The target is a DUF5680 domain-containing protein. Its binding site is a stretch of β-strands and neighbouring loops, faced here by the second and third helices of a 63-residue minibinder. All structures and outcomes that follow are a model's predictions, and none has been verified by experiment.

Target sequence: MTSDTLIKADTDVLASFLVEAKRKTYAANGESGEERRADGGRELTYESGQFLYRDRYYGFNPFVGQELVFKKGQCIWAMNYYGEVSPEVVDVKAVYAFLKAALREVDTRNPFRGPYNFTDEKYSYQNVCGGNVERFNGREVIKRGDFEIYKLSYQGGLVKI

Starting binder: RRRRRGSATPEEFERFMRELAQMDFDDQLDALVEAAPEFTDEQLDELQSMLNRAQEADYEARQ

Co-folded model of the target and the binder:
Amino acid sequence: MTSDTLIKADTDVLASFLVEAKRKTYAANGESGEERRADGGRELTYESGQFLYRDRYYGFNPFVGQELVFKKGQCIWAMNYYGEVSPEVVDVKAVYAFLKAALREVDTRNPFRGPYNFTDEKYSYQNVCGGNVERFNGREVIKRGDFEIYKLSYQGGLVKI
Amino acid sequence: RRRRRGSATPEEFERFMRELAQMDFDDQLDALVEAAPEFTDEQLDELQSMLNRAQEADYEARQ
Repeated sequence: MTSDTLIKADTDVLASFLVEAKRKTYAANGESGEERRADGGRELTYESGQFLYRDRYYGFNPFVGQELVFKKGQCIWAMNYYGEVSPEVVDVKAVYAFLKAALREVDTRNPFRGPYNFTDEKYSYQNVCGGNVERFNGREVIKRGDFEIYKLSYQGGLVKI
Repeated sequence: RRRRRGSATPEEFERFMRELAQMDFDDQLDALVEAAPEFTDEQLDELQSMLNRAQEADYEARQ
């Protein structure tokens, strides 16, 4: 087994865990399972096997947050994100409900946010990313017709001590 | 101009790839996220591979 094959196997396991964690936390019903922190942040956690996932975020619109993965108590992976719904949008919660529907479709092709494309009758979602689980930078947007009404930038990767 | 999902012709795809290659990484992300509906998932996999190489080159240039 080559060094490249071992690295790929480890990153495939991490990508699969991320998909599992995201489906169990913020994509499914994130608000109902969140713990409110004393500093006003909200936090979701998920643990399976050797990994612990933690997502903590602040604000409603805009919002900022960070996802961390720990293996045996040591942080090994992180993602920062900053998201914003356009100020002319009246029903921000409807946009977030659509976003959650898109994020439910997360898979290992892009384990950070949602699929390349997702659409319902009213909105469309797009997500693209440069890099991979080791180091990445991406964008997601939601449009109503031709108008971009939501955007989020994200970045992250493996953390070494 | 608006396009149906996955409607890009091979010629349009190749032209977009050449245009993307002229951009820096941040512009590539913005251009690709805007154009994503025009391409199939397989085409997007290939376009993202271009972004991967550009990100690595940009990072190395800043070291």

At the start, binder helix 2 lies across the strands. Its L29, L32 and V33 cover a patch around the target's V128, while its D26 and D30 pair with the target's R139. Helix 3 runs from the target's R109 and Y116, past G130 and G131, to R135.

The first trial combines V33L and P37G in helix 2 with Q48H in helix 3, and the binder is predicted to perform like the starting design. Leucine touches the same target residues as valine: Q126, V128, R139 and V141. Glycine only grazes Q126, where proline rested. Histidine keeps the hydrogen bond to the target's C129 backbone and reaches V128, but loses the bond to Y116. Gains and losses may cancel, and the starting design stays.

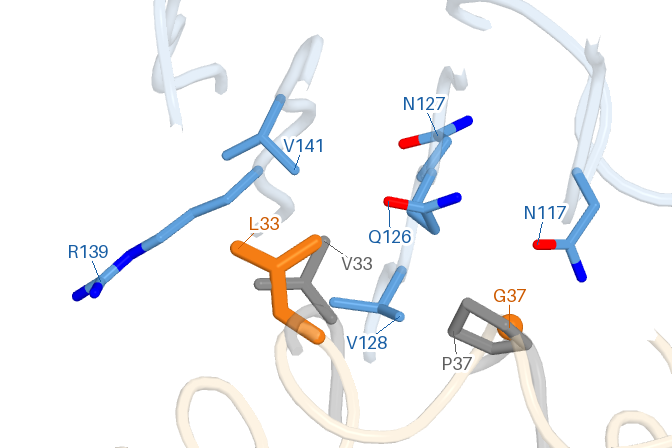
V33L and P37G near the target's N117, Q126, V128, R139 and V141, with old side chains in gray, new ones in orange and target residues in blue. Each close-up shows one of several predicted models, with close polar atoms joined by dashes; the description keeps to bonds found in a majority of the models.

When L32R is modeled in helix 2, the complex is strongly destabilized. Arginine still meets the target's V128, but brings a long, charged side chain to a hydrophobic contact. Nearby, binder V33 loses Q126 and A36 loses its backbone hydrogen bond to N117. Bulk, charge or both probably disturb the seating of the helix.

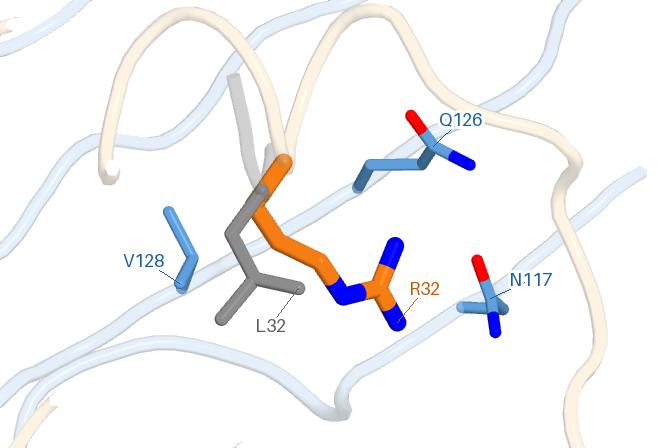
L32R beside the target's N117, Q126 and V128.

L32A likely makes a tighter binder than the starting design. Alanine's methyl group is enough to keep contact with the target's V128. Binder L51 now reaches V128 too, V33 adds E140, and D30 pairs with K151, although some contacts go, including the salt bridge from binder D41 to R109. A small residue here plausibly lets both helices settle around V128. This becomes the best design so far.

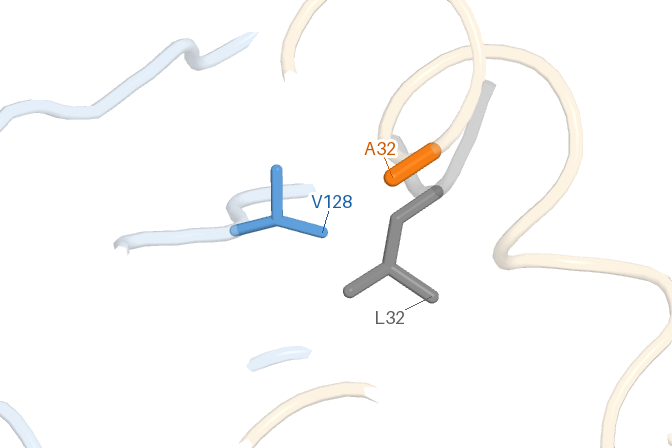
L32A against the target's V128.

If L29R, P37N and Q55G are introduced, the predicted verdict is severe impairment. Arginine replaces a leucine lying against the target's N137 and R139. It hydrogen bonds to N137 but sets a positive charge beside R139, and binder D26 loses its salt bridge there. Asparagine 37 gains a hydrogen bond to Q126, while glycine 55 gives up glutamine's hold on R135 and N137. Charge repulsion and the missing side chain are both plausible causes.

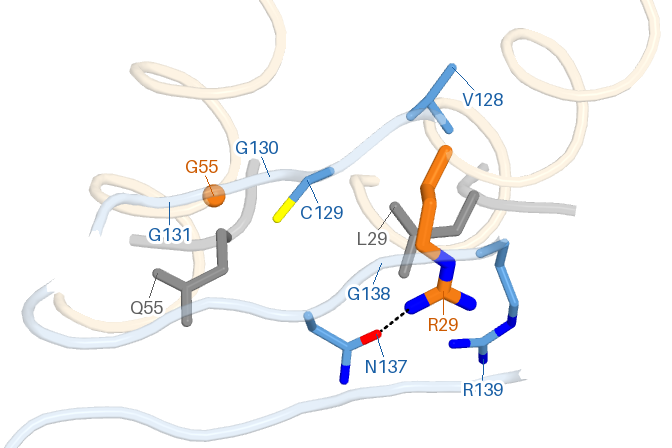
L29R and Q55G near the target's G130, G131, N137 and R139.

With Q55Y in helix 3, the binder is expected to underperform the best design so far. Tyrosine spreads over the target's G130, G131, R135, F136 and N137, but lacks glutamine's hydrogen bond to N137. That bond appears to be worth more than the extra coverage.

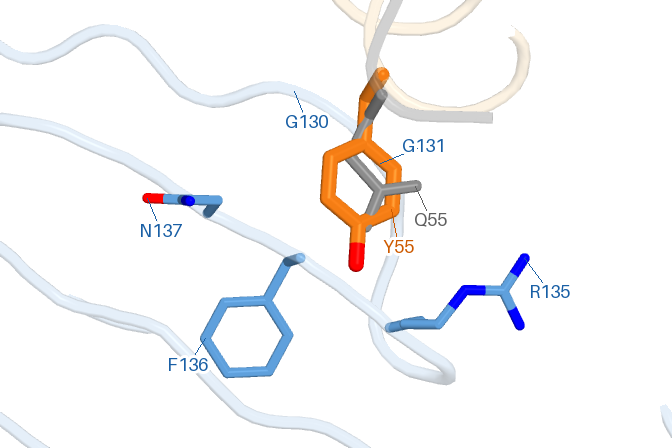
Q55Y among the target's G130, G131, R135, F136 and N137.

Modeling F25Q, E34M and Q55M together destabilizes the complex. Glutamine 25 trades an aromatic contact with the target's N137 for a hydrogen bond, and methionine 34 adds contact with V141, K143 and E148. Methionine 55, like tyrosine, covers more surface without bonding to N137, and binder A32 loses V128. The result fits a preference for glutamine at 55, though any of the changes could contribute.

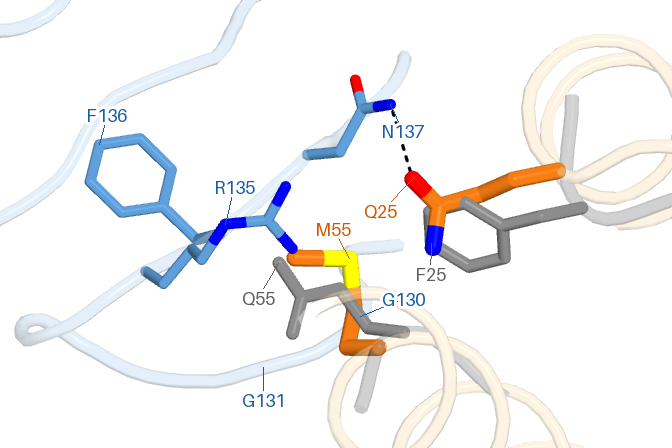
Q55M and F25Q by the target's G130, G131, R135, F136 and N137.

R5P, in the binder's N-terminal loop, likely makes binding neither tighter nor looser. Arginine leans on the target's N117, whereas proline finds no lasting partner. Binder R2 gains a salt bridge to D146, so the lost contact is either minor or compensated. The change is not kept.

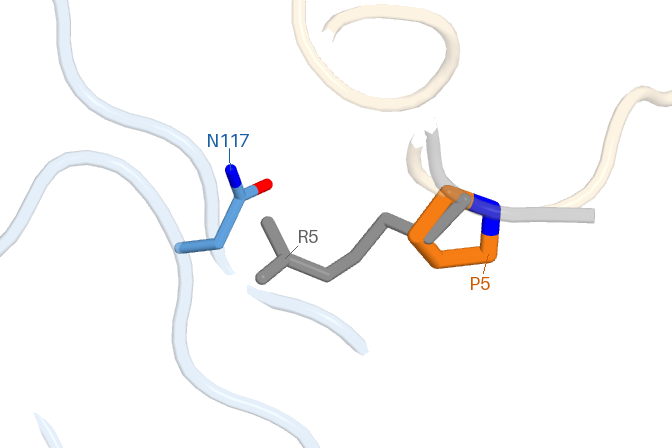
R5P near the target's N117.

Introducing L29E, E34R and Q48R brings a large predicted impairment. Glutamate 29 pairs with the target's R139 and bonds to the G130 backbone, and arginine 34 pairs with E148. Arginine 48 exchanges glutamine's bond to the C129 backbone for bonds to the backbones of R109 and G131. Meanwhile binder L51 loses V128. Charged groups are costly to strip of water, and the new pairs may not repay that cost. With both charges now tried at 29, leucine's hydrophobic character may be what matters, although neither was tested alone.

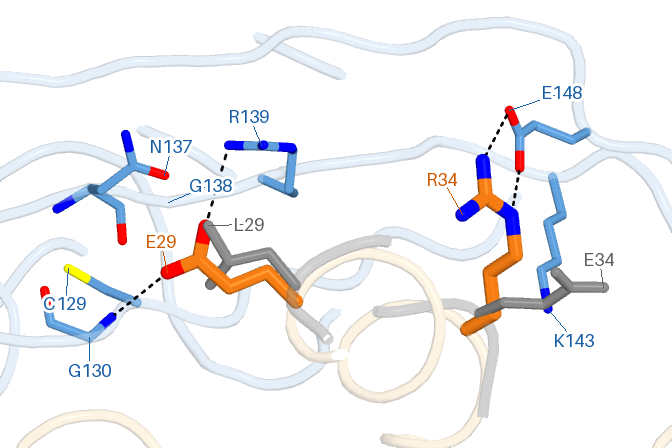
L29E and E34R with the target's G130, N137, R139, K143 and E148.

Assessed with A36Q, L51V and N52L, the binder is predicted to fall far short of the best design so far. The model cannot place it reliably, so only the old contacts offer clues. Alanine 36 sits against the target's Q126, where glutamine might crowd. Leucine 51 reaches V128, which the shorter valine might miss. Asparagine 52 bonds to the G131 backbone, which a leucine side chain cannot do.

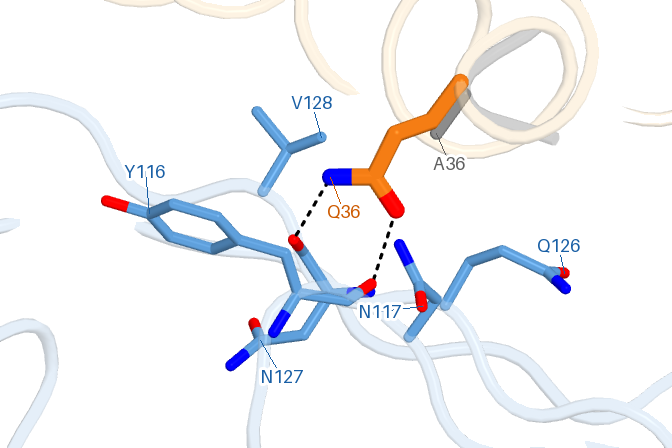
A36Q in the region of the target's Y116, N117, Q126, N127 and V128.

When L29Q, N52S and Y59Q are modeled, the complex is greatly destabilized. Glutamine 29 hydrogen bonds to the target's R139 but leaves N137. Serine 52 keeps the bond to the G131 backbone with less surface contact, and glutamine 59 retains tyrosine's interactions with R135. Binder A32 loses V128, and Q55 slips off G130 and G131. Again a polar residue at 29 accompanies a poor result, suggesting that hydrogen bonds do not replace leucine's nonpolar cover.

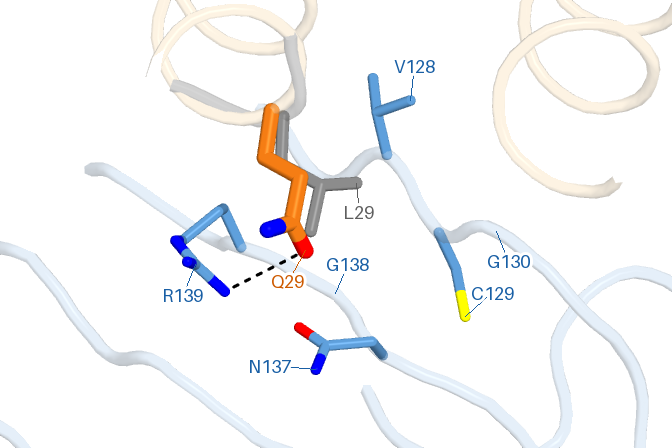
L29Q near the target's V128, C129, N137 and R139.

D26A, V33L and Y59F together likely make a looser binder. Leucine 33 reaches the target's N127 but leaves E140. Alanine 26 forfeits the salt bridge to R139, and phenylalanine 59 still lies against R135 but has no hydroxyl to bond with it. Losing these polar links to the target's arginines is a reasonable explanation, though the effects cannot be separated.

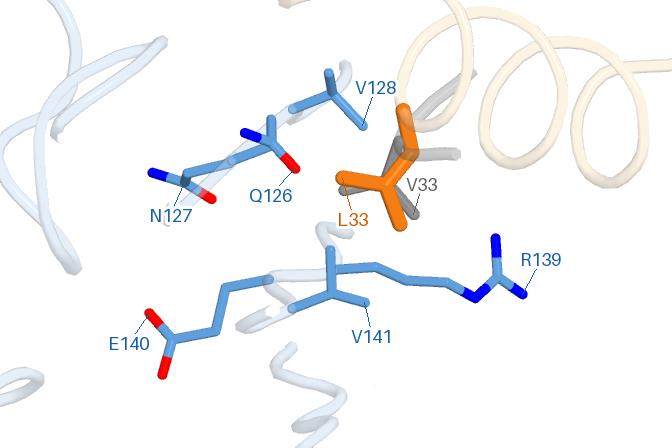
V33L among the target's Q126, N127, V128, R139, E140 and V141.

If V33A alone is introduced, binding is expected to suffer badly. Valine spans the target's Q126, V128, R139, E140 and V141, while alanine reaches only V141. Binder A36, D45 and L51 also lose interactions with Q126, Y116 and V128, respectively. Unlike its neighbour at 32, position 33 seems to need enough bulk to bridge the strands.

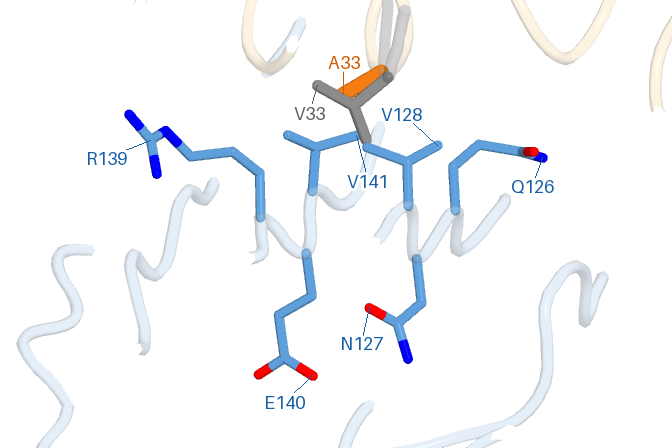
V33A facing the target's Q126, V128, R139, E140 and V141.

With V33L, L44M and N52T, the binder is predicted to outperform the best design so far. Leucine 33 keeps all of valine's partners and adds the target's N127. Methionine 44 takes over leucine's place against Y116, and threonine 52 preserves both the contact with G131 and the bond to its backbone. Binder L29 shifts from N137 onto V128 and C129, and D26 adds a backbone hydrogen bond with R139. Fuller hydrophobic packing may explain the gain, but V33L has also appeared in neutral and poorer combinations, so the credit belongs to the set. All three changes join L32A in the new best design so far.

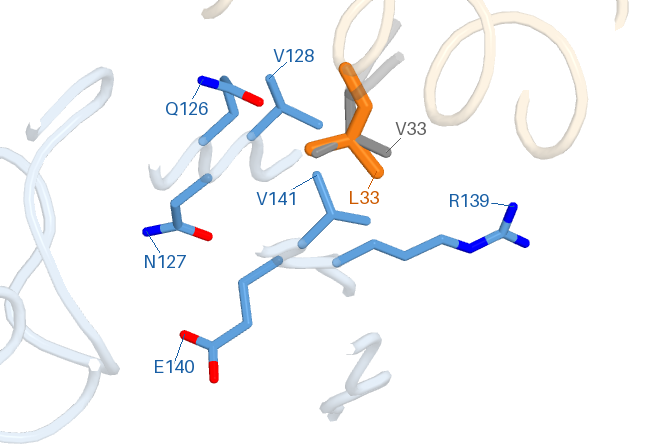
V33L over the target's Q126, N127, V128, R139, E140 and V141.

Modeling R5A, F25D and L33N gives a less stable complex. Alanine 5 lets go of the target's N117, and aspartate 25 abandons phenylalanine's contacts with G130 and N137. Asparagine 33 bonds to the R139 backbone but loses N127 and E140. Since proline was tolerated at 5, the loss of hydrophobic surface at 25 and 33 is the likelier cause.

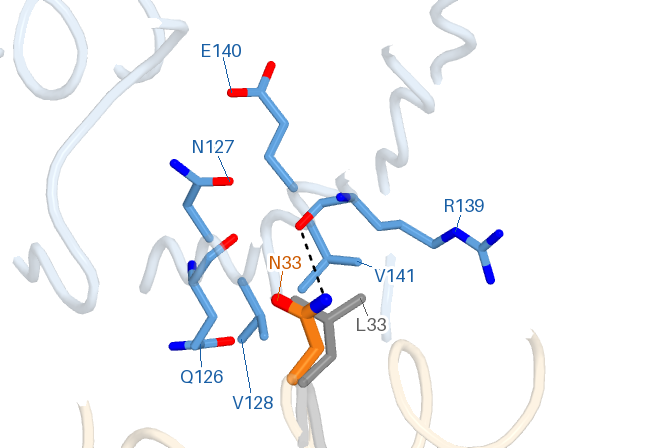
L33N among the target's Q126, N127, V128, R139, E140 and V141.

D26Q, M44I and E56I likely loosen binding. Glutamine 26 hydrogen bonds to the target's R139 but cannot form aspartate's salt bridge. Isoleucine 44 still meets Y116, and isoleucine 56 just brushes N132, where glutamate had no stable partner. Binder L29 leaves V128, and A36 loses N117 and Q126. As with D26A, removing the charge opposite R139 may be part of the cost.

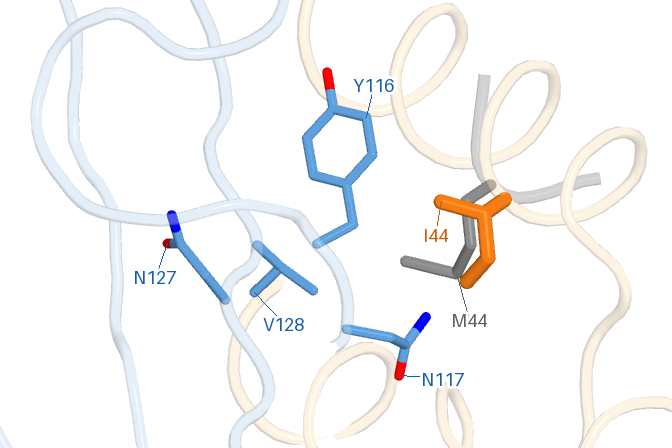
M44I near the target's Y116, N117, N127 and V128.

Introducing R3L in the N-terminal loop yields a predicted verdict of no change. Neither arginine nor leucine holds a persistent contact with the target, which probably explains the indifference. Binder E34 loses a salt bridge to the target's K143 without evident penalty, and the change is not kept.

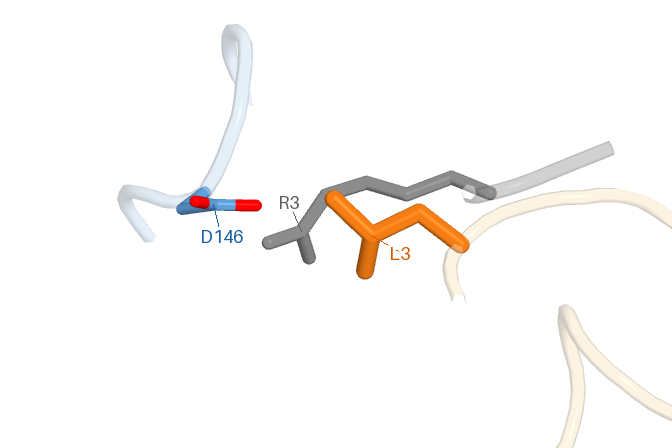
R3L with the target's D146.

The best design overall carries L32A, V33L, L44M and N52T. It is predicted to bind better than the starting design, and the model is confident in its interface.

Final binder: RRRRRGSATPEEFERFMRELAQMDFDDQLDAALEAAPEFTDEQMDELQSMLTRAQEADYEARQ

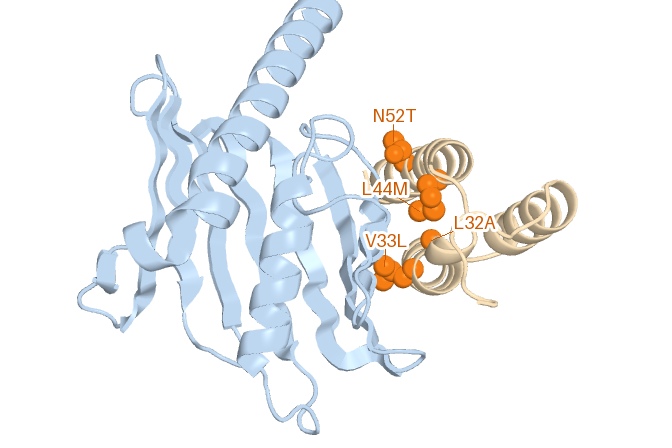
The whole final complex, with the target in pale blue, the binder in pale orange and side chains that differ from the start as orange spheres.

For this target, the predictions favor a closely fitted hydrophobic centre around its V128. The clearest preferences are alanine at binder position 32 and valine or leucine at 33, spanning the target's Q126 to V141 strands. Combined changes also point to leucine at 29, phenylalanine at 25, and leucine or methionine at 44 against the target's Y116.

Around that centre, the predictions favor specific polar partners: aspartate at 26 for the target's R139, threonine or asparagine at 52 for the G131 backbone, glutamine at 55 for N137, and tyrosine at 59 for R135. Of these, only position 55 was tested alone. The N-terminal loop appears tolerant at 3 and 5. The changes to avoid are arginine at 32, shrinking 33, making 29 polar or charged, and trading the hydrogen bond at 55 for mere bulk.